A nanobody against a PepSY-like protein from Cyclobacteriaceae

The surface covered by this nanobody combined a patch of strands bearing aromatic and aliphatic side chains with helices and loops that offered backbone groups for hydrogen bonding. It belonged to a beta-lactamase-inhibitor-like, PepSY-like protein from Cyclobacteriaceae. All structures and binding effects described here were predicted, and none was measured.

The target sequence: MMFSNSFKIIPILIFSLGIFNFSFSQEKFEKESRIKTGEVPENAKDWLRGAFGESGKSKWFLEYSQTGKSYEAKFQYQGHYHSVEFDSLGNIQDIEIEIMESEVAQEVWKEIRNYFESEYRQVKVEKIQRQFTGSKSGLKHFFKEGNSEAVLTRYEIVYQGKNELWELWEAVFDDSGKFISKLKVQIRPVDNLIF

The starting nanobody, numbered sequentially rather than by an antibody scheme: QVQLVESGGGLVQAGDSLTLSCAASGRTVRLYGMGWFRQHPGKEREFVASIQRGSSKTYYADSVKGRFTISRDDVKNMVYLQMNSLKPEDTAVYYCAAIPYFLVSTSAEGYKYWGQGTQVTVSS

A model of the two together, with the target as the first chain:
């Protein structure tokens, strides 16, 4: 419960090493630019096709963050916005699918609410995503064939939390709705507008 | 696109067991997470149980936990609800429902495809 928000530092997109016990700001910076498919690593496009077939009109983005650059495919499937992220070498990192609160099991959502109520006086949920990670072959098999054993699922939630001031956060919860980590979201404004 | 047909309902006595079946057609159940809901007279549908793709995770309403078991057979394209230790309060129309495989829900609003229902009546 008293995992201090002032101490937990989670390097975004660093998969080779665990986070060391640093007292860092837990902030997220992201910039995205639309790119043409010819600028995307071929192995990323091959993986996407293998997992989702000709899901058709994927839009591709180049994303810059504190940990480097990544490639992201975005598309609609079965009424849900999908975001598929690949590292700078074109290797699959995760799949995030935007969902509604009614598409989270009630017991799981209750645990998430318990966290919010323990941490903030008020919360406004902005976005809920179901995140899928795992091995390259495990994720491909899951999305193509439906085997879920090698896939880890989590919930990522973007929300505004208030104690004294409203702050924008992105938090990660496990499959049971238990809190894992959070990052303070900073939007680098093009025109100096925040929020 | 997937069509769902429930069967196995009927009249039983308190303490009895009953197995409901849900036969899917038009699409394979492998593409879906599957759920069971029930509707008491004059009430809205309420969640009973759900099972994710590949029989990996299940969820149960508190009122049925420990008594009911959801399962699936993707080869036969079937979903089942084993109901043990039935109580008069379990009397309802039971519905099978489907949601895309990448979603999980315990509310009726989250499910897109529904069967026509099968009546279960538990006498005291």
């Amino acid at each position: 419960m008293m995992f201090s928000n002032s101490f937990k530092i989670i390097p975004i997109l660093i998969f080779s090493l665990g986070i060391f016990n640093f007292s860092f700001s837990q902030e997220k910076f992201e910039k995205e630019s639309r790119i043409k498919t010819g600028e995307v690593p071929e192995n990323a496009k091959d993986w996407l096709r293998g997992a989702f077939g000709e899901s058709g009109k994927s839009k591709w983005f180049l994303e810059y963050s504190q940990t480097g650059k990544s490639y992201e495919a975005k598309f609609q499937y079965q009424g849900h916005y999908h975001s598929v992220e690949f590292d700078s070498l074109g290797n699959i990192q995760d799949i995030e699918i935007e969902i509604m609160e009614s598409e989270v099991a009630q017991e799981v959502w209750k645990e998430i609410r318990n966290y919010f109520e323990s941490e903030y006086r008020q919360v406004k949920v902005e976005k809920i995503q179901r995140q899928f990670t795992g091995s390259k072959s495990g994720l491909k098999h899951f999305f193509k064939e439906g085997n879920s054993e090698a896939v880890l699922t989590r919930y990522e939630i973007v929300y505004q939390g208030k104690n004294e001031l409203w702050e924008l956060w992105e938090a990660v919860f496990d499959d049971s709705g238990k809190f894992i980590s959070k990052l303070k979201v900073q939007i680098r404004p093009v025109d100096n507008l925040i929020f | 696109q997937v069509q769902l047909v429930e069967s196995g309902g009927g009249l039983v006595q308190a303490g009895d067991s009953l197995t409901l079946s849900c036969a899917a057609s038009g699409r394979t159940v492998r593409l879906y997470g599957m759920g069971w809901f029930r509707q008491h007279p004059g009430k809205e549908r309420e969640f009973v149980a759900s099972i994710q793709r590949g029989s990996s995770k299940t969820y149960y309403a508190d009122s049925v936990k420990g008594r009911f078991t959801i399962s699936r057979d993707d080869v036969k394209n079937m979903v089942y609800l084993q109901m043990n230790s039935l109580k008069p309060e379990d009397t309802a129309v039971y519905y099978c429902a489907a949601i895309p495989y990448f979603l999980v829900s315990t509310s009726a609003e989250g499910y897109k495809y529904w069967g026509q229902g099968t009546q279960v009546t538990v006498s005291s």

At the outset, the binder's CDR3 loop placed Phe102 against the target's strands, Tyr101 against its helical Phe142 and Phe143, and residues 103 to 107 along the loop and helix around target Ala105. From CDR2, Lys57 formed a salt bridge with target Asp175. Each trial made one or two substitutions in the running best, initially this starting nanobody.

Trial 1. Phe102→Tyr was predicted to impair binding. The phenylalanine had rested against target Tyr77, Gln78, His80, His82 and Ile97. Tyrosine kept most of that packing, reached Phe132, and added hydrogen bonds to His80 and the backbone of Tyr77 and Gln78. These apparently useful contacts did not explain the decline, and the starting design stayed.

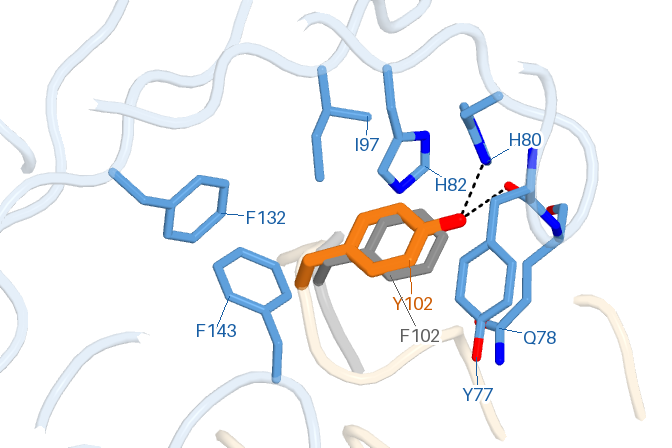
Phe102→Tyr, with the old side chain in gray, the new one in orange, and target residues including Tyr77, His80 and Phe132 in blue. Only one of the repeated predictions is pictured each time, with dashes for its possible hydrogen bonds; only those that persist from model to model count as bonds in the text.

Trial 2. With Tyr101→Ile, the modelled interaction got weaker. Tyrosine had contacted target Phe142 and Phe143 and hydrogen-bonded to the latter's backbone, whereas isoleucine touched Phe142 and Gly146. Among other rearrangements, binder Arg53 lost its bond to the target's Phe142 backbone. Losing this polar anchoring may have outweighed the new packing.

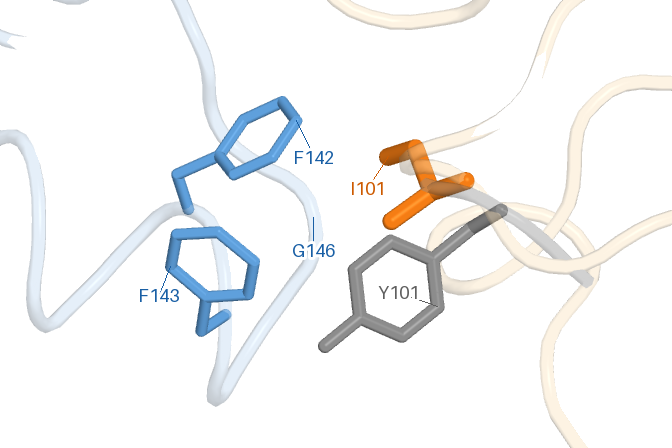
Tyr101→Ile beside target Phe142, Phe143 and Gly146.

Trial 3. Ser56→Glu made predicted affinity fall sharply. This CDR2 serine had made no consistent contact with the target, and the variant could not be placed reliably. A longer, negatively charged side chain may have been hard to accommodate, but no contacts established that.

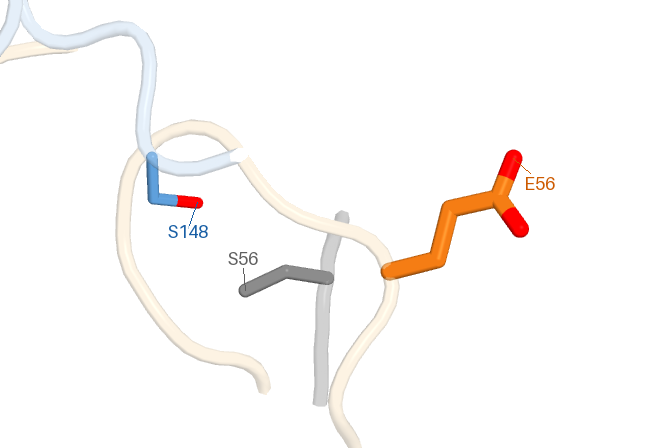
Ser56→Glu near target Ser148, with the variant laid onto the earlier design's pose.

Trial 4. Arg53→Lys with Ser107→Tyr was expected to hurt greatly. In CDR2, lysine exchanged arginine's contacts with target Phe142 and Gly146 for Phe143 and Lys144. In CDR3, tyrosine gave up serine's hydrogen bond to the target's Ser102 backbone and lay against its Val104, Ala105 and Gln106. The whole binder shifted, and neither substitution could be blamed alone.

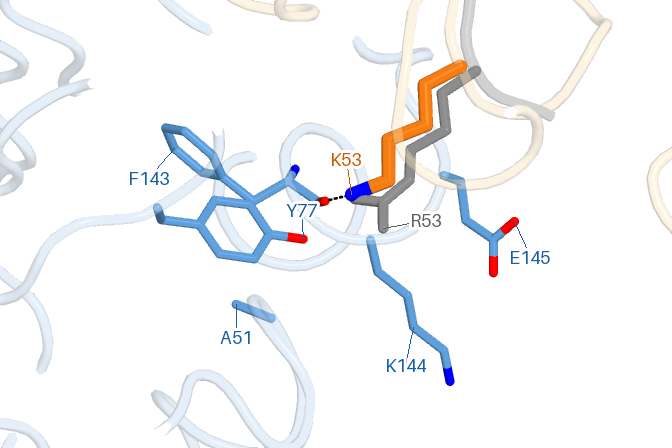
Arg53→Lys near target Phe143, Lys144 and Glu145, with the old binder laid onto the new pose.

Trial 5. Pairing Gln52→Leu with Leu103→Phe left the modelled interaction far weaker. Gln52 in CDR2 had only grazed target Arg130, while Leu103 had nestled among target His80, Ile99 and Glu103. No dependable binding arrangement emerged. The larger ring may have crowded the leucine's site, although its effect was not isolated.

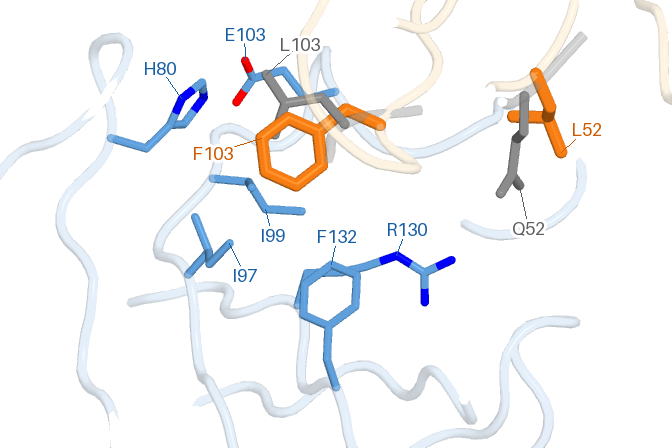
Leu103→Phe and Gln52→Leu with target residues including His80, Ile99, Glu103 and Arg130.

Trial 6. Tyr101→Ile together with Phe102→Tyr was predicted to improve binding, and this became the running best. Ile101 kept contact with target Phe142, while Tyr102 made the hydrogen bonds seen in trial 1 and also touched target Phe143. Binder Tyr32 gained a hydrogen bond to target Gln78, and binder Val104 switched its backbone partner from target Val104 to Ala105. Each substitution had hurt alone, so the gain belonged to the pair. Perhaps the smaller residue at 101 let the new tyrosine settle where its hydroxyl could be put to good use.

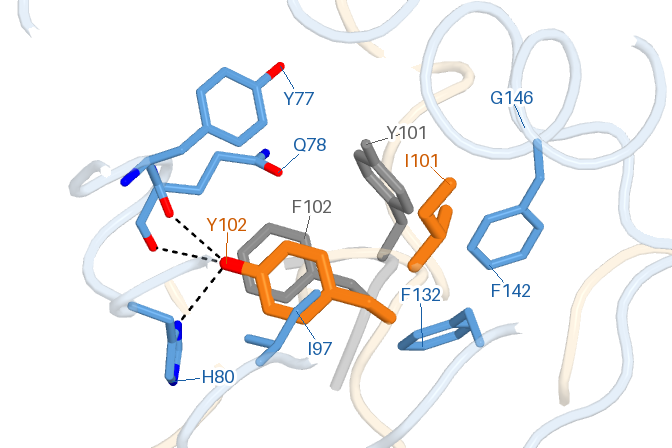
Tyr101→Ile and Phe102→Tyr among target residues including Gln78, His80, Phe132 and Phe142.

Trial 7. Tyr59→Pro with Ser105→Gln left predicted affinity about the same, and the pair was not kept. Proline lost the CDR2 tyrosine's packing against target Ala105 and Glu107. Glutamine preserved serine's hydrogen bond to the target's Ser102 backbone and also bonded to that of Glu103. Gains and losses may have cancelled.

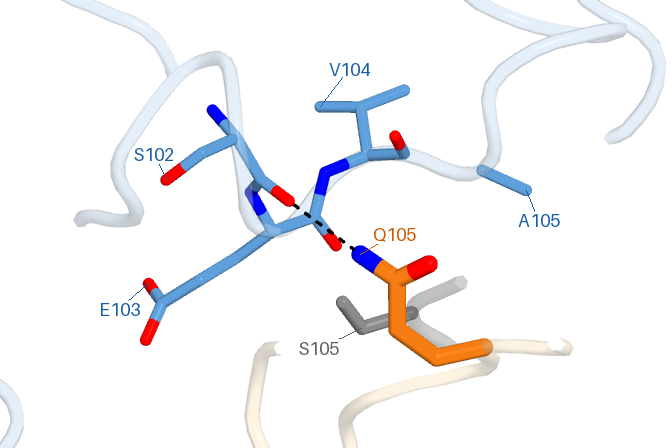
Ser105→Gln alongside target Ser102, Glu103, Val104 and Ala105.

Trial 8. Predicted affinity fell with Tyr59→Asp. The ring's contacts with target Ala105 and Glu107 disappeared, and binder Leu103 lost touch with target His80. The previous variant had shed these too without a net cost, so either its glutamine had compensated or aspartate brought an extra penalty, plausibly repulsion from target Glu107.

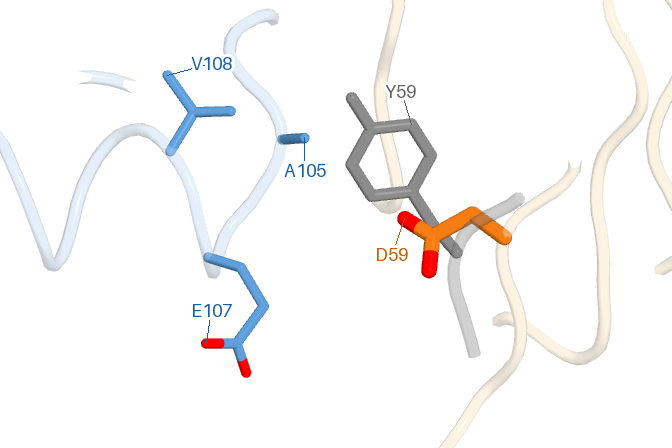
Tyr59→Asp near target Ala105, Glu107 and Val108.

Trial 9. Tyr59→Trp plus Ser105→Ala was predicted to impair binding severely. The variant had no trustworthy position on the target, so its contacts could not be read. Alanine lacked the hydroxyl suited to bonding with the target's Ser102 backbone, and tryptophan needed more room than tyrosine beside target Ala105. Either could have mattered.

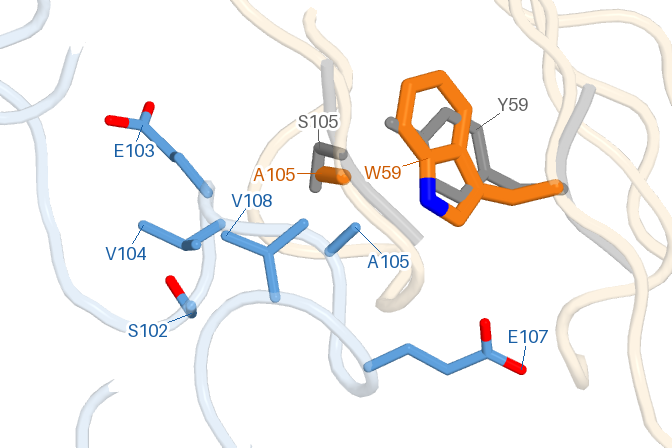
Ser105→Ala and Tyr59→Trp with target residues including Ser102, Glu103, Ala105 and Glu107.

Trial 10. With Met34→Ser, predicted affinity rose, and the substitution joined Ile101 and Tyr102 in the running best. Neither residue at this CDR1 position made steady contact with the target, and the only contact change was that binder Tyr102 left target Phe143. Position 34 usually points into a nanobody's core, so an indirect effect on the loops was conceivable, but the contacts did not account for the gain.

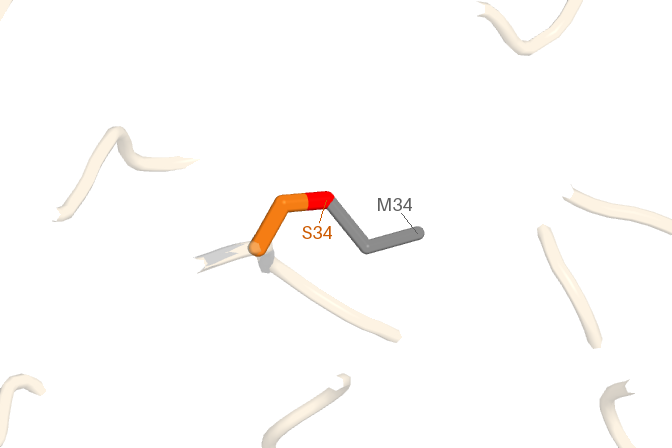
Met34→Ser in the binder, with no target residue close enough to be drawn.

Trial 11. Tyr102→Ser made the modelled interaction much weaker. The tyrosine had lain against target Gln78, His80, His82, Ile97 and Phe132 while hydrogen-bonding within the same site. Without it, the binder could not be positioned with confidence. Serine also carried a hydroxyl, but was probably too short to fill the space or reach the same partners.

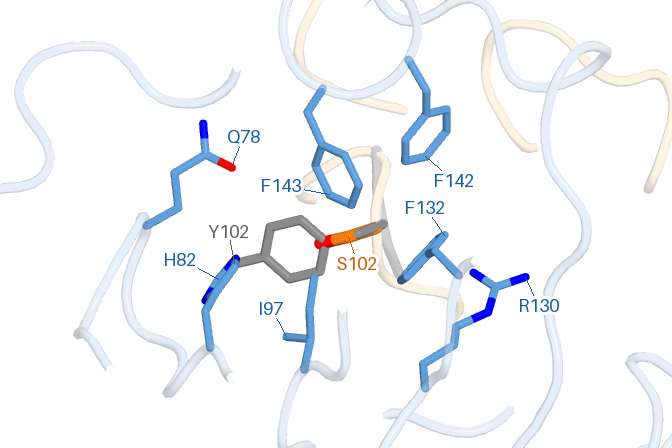
Tyr102→Ser amid target residues including Gln78, His82, Ile97 and Phe132.

Trial 12. The combination of Lys57→Asn and Ser105→Phe was expected to hurt badly, and it yielded no reliable complex. Asparagine removed the positive charge that had paired with target Asp175. Phenylalanine put a bulky, nonpolar ring where serine had bonded to the target's Ser102 backbone. Their separate costs remained unknown.

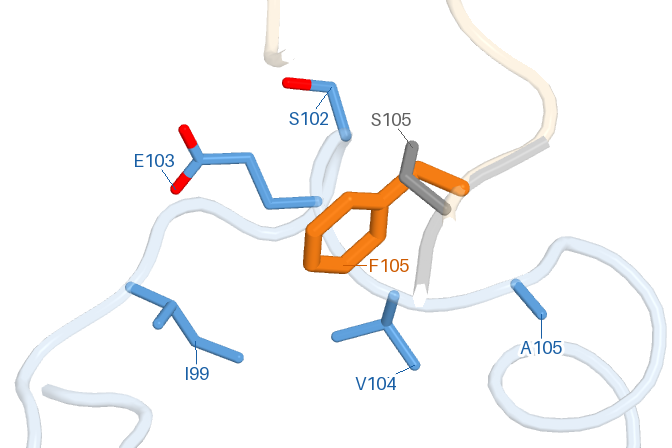
Ser105→Phe near target Ile99, Ser102 and Glu103, with the variant superimposed on the earlier design's pose.

Trial 13. Predicted affinity fell steeply with Ser105→Pro. Proline still touched target Glu103, but the hydrogen bond to the target's Ser102 backbone was gone. This suggested that the position needed a hydrogen-bond donor, consistent with the paired trials involving glutamine, alanine and phenylalanine. Proline's rigid ring may also have strained the loop.

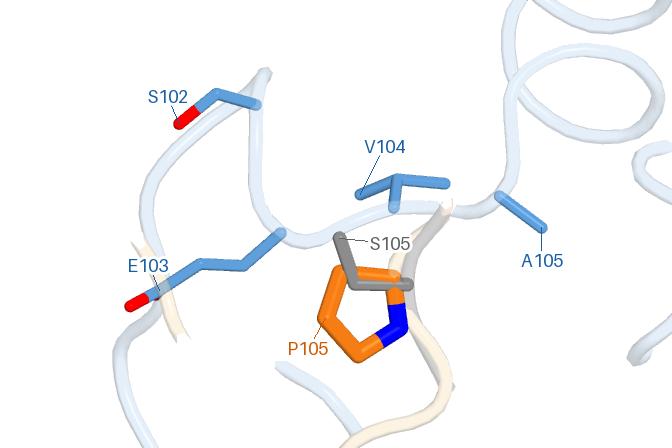
Ser105→Pro beside target Ser102, Glu103, Val104 and Ala105.

Trial 14. Leu31→Gly was predicted to impair binding. This CDR1 leucine had leaned on target Lys144, whereas glycine merely brushed target Gln78. Binder Tyr102 regained contact with target Phe143, evidently without making up the difference. Lost nonpolar packing and a more flexible loop were both plausible causes.

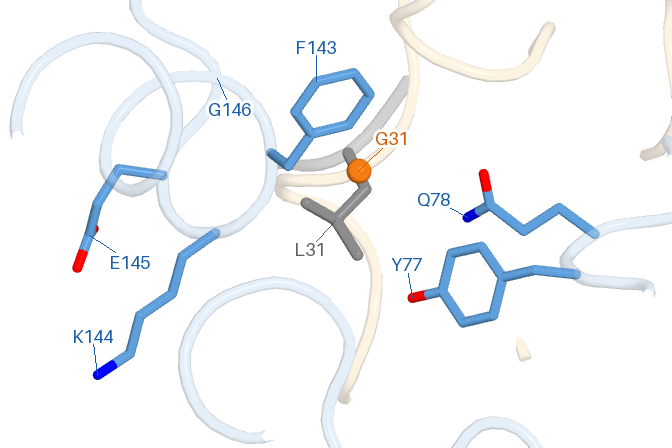
Leu31→Gly with target residues including Gln78, Phe143 and Lys144.

Trial 15. When Leu31→Tyr was combined with Ser107→Arg, the modelled interaction got far weaker. Tyrosine lost the packing against target Lys144 and only skimmed Tyr77, Gln78 and Phe143. Arginine bonded to the target backbone at Glu101 and Val104 instead of Ser102, while binder Tyr59, Leu103 and Glu109 all lost contacts. The larger side chains may have disturbed the surrounding fit.

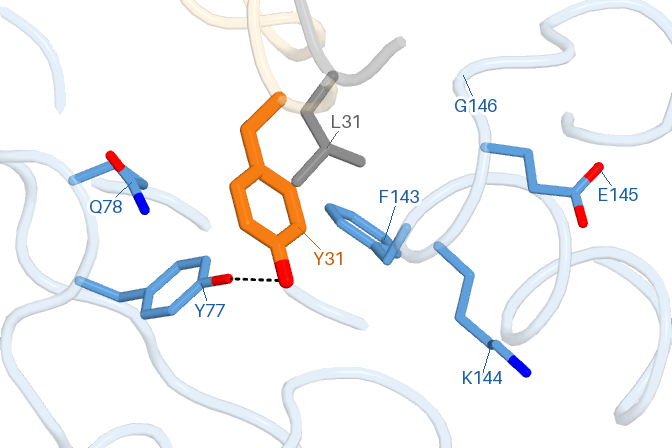
Leu31→Tyr near target Tyr77, Gln78, Phe143 and Lys144.

Trial 16. Arg53→Asn was expected neither to help nor to hurt appreciably, and the running best kept its arginine. By this stage, the position hydrogen-bonded to target Ser148 through its own backbone. Asparagine preserved that bond, which probably explained why the exchange mattered so little.

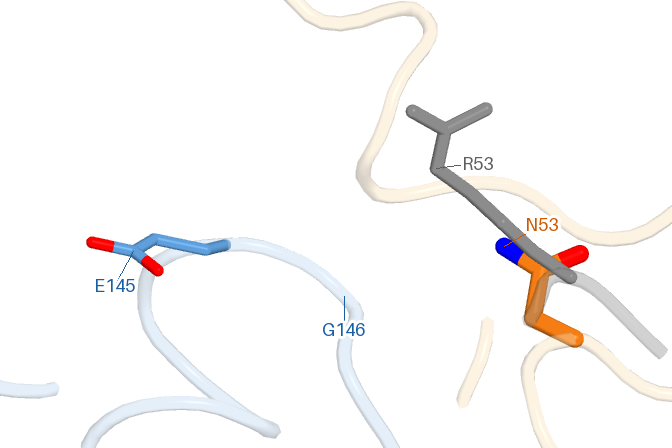
Arg53→Asn beside target Glu145 and Gly146.

Trial 17. Leu31→Met with Val104→Tyr brought a large fall in predicted affinity. Leucine had contacted target Lys144, and the binder's valine had paired backbone to backbone with target Ala105. The variant's placement was too uncertain to interpret. A large ring might have disrupted that close pairing, but methionine could also have contributed.

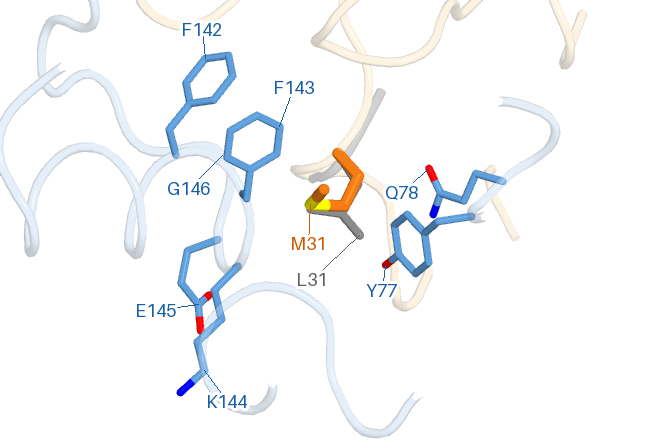
Leu31→Met with target residues including Gln78, Phe143, Lys144 and Glu145.

Trial 18. Leu103→Arg was predicted to impair binding greatly. Leucine had fitted against target His80, Ile99 and Glu103, and no convincing bound arrangement was found with arginine. Despite the nearby glutamate, the site seemed to prefer a compact, nonpolar side chain, a reading also compatible with the phenylalanine variant in trial 5.

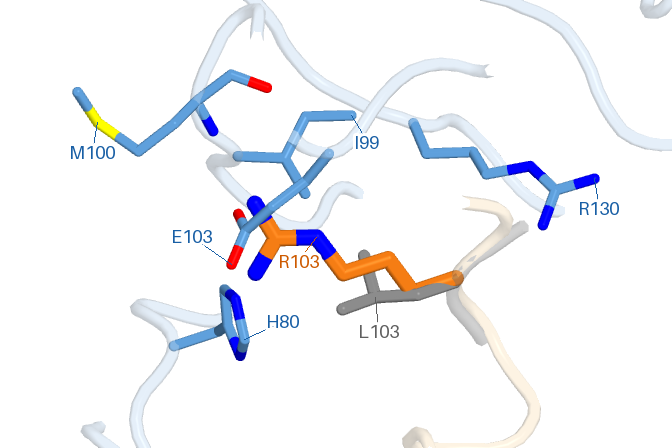
Leu103→Arg near target His80, Ile99 and Glu103, with the variant laid onto the earlier design's pose.

The overall best was the design from trial 10, carrying Met34→Ser, Tyr101→Ile and Phe102→Tyr. Its modelled interaction was far stronger than that of the starting nanobody, and its interface was predicted with confidence.

Its sequence: QVQLVESGGGLVQAGDSLTLSCAASGRTVRLYGSGWFRQHPGKEREFVASIQRGSSKTYYADSVKGRFTISRDDVKNMVYLQMNSLKPEDTAVYYCAAIPIYLVSTSAEGYKYWGQGTQVTVSS

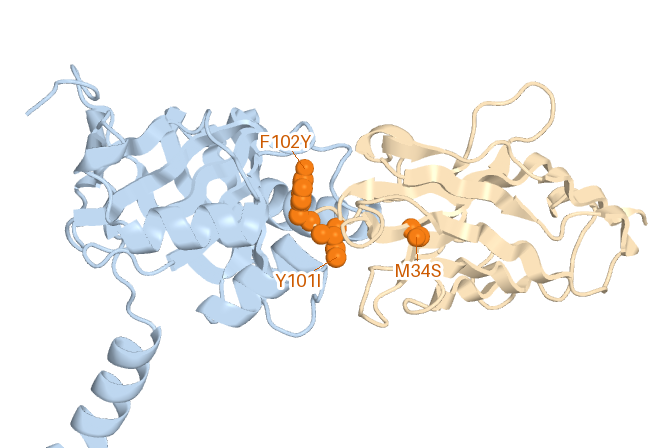
The whole final complex, with the target in pale blue, the binder in pale orange, and the side chains that differ from the start as orange spheres.

What, then, did this target want from a binder? The predictions favored an interface carried by CDR3, with an aromatic residue at binder position 102 against the target's strands. Tyrosine served best there when accompanied by isoleucine at 101, although neither substitution helped alone. Beside them, the predictions favored a compact, nonpolar leucine at 103 and a hydrogen-bond donor such as serine at 105. Binder Val104, Thr106 and Ser107 continued the hydrogen bonding along the target's backbone, though none was tested by itself.

Around that center, the predictions favored leucine at binder position 31 against target Lys144, tyrosine over aspartate at 59, and serine over methionine at 34, away from the interface. Binder Lys57 retained its salt bridge to target Asp175, while position 53 accepted either arginine or asparagine. The predictions argued against acidic residues at 56 or 59, glycine at 31, a small side chain at 102, arginine at 103 and proline at 105. Bulky replacements at 103, 104, 105 and 107 also fared poorly, but always alongside a second substitution, so that warning was less certain.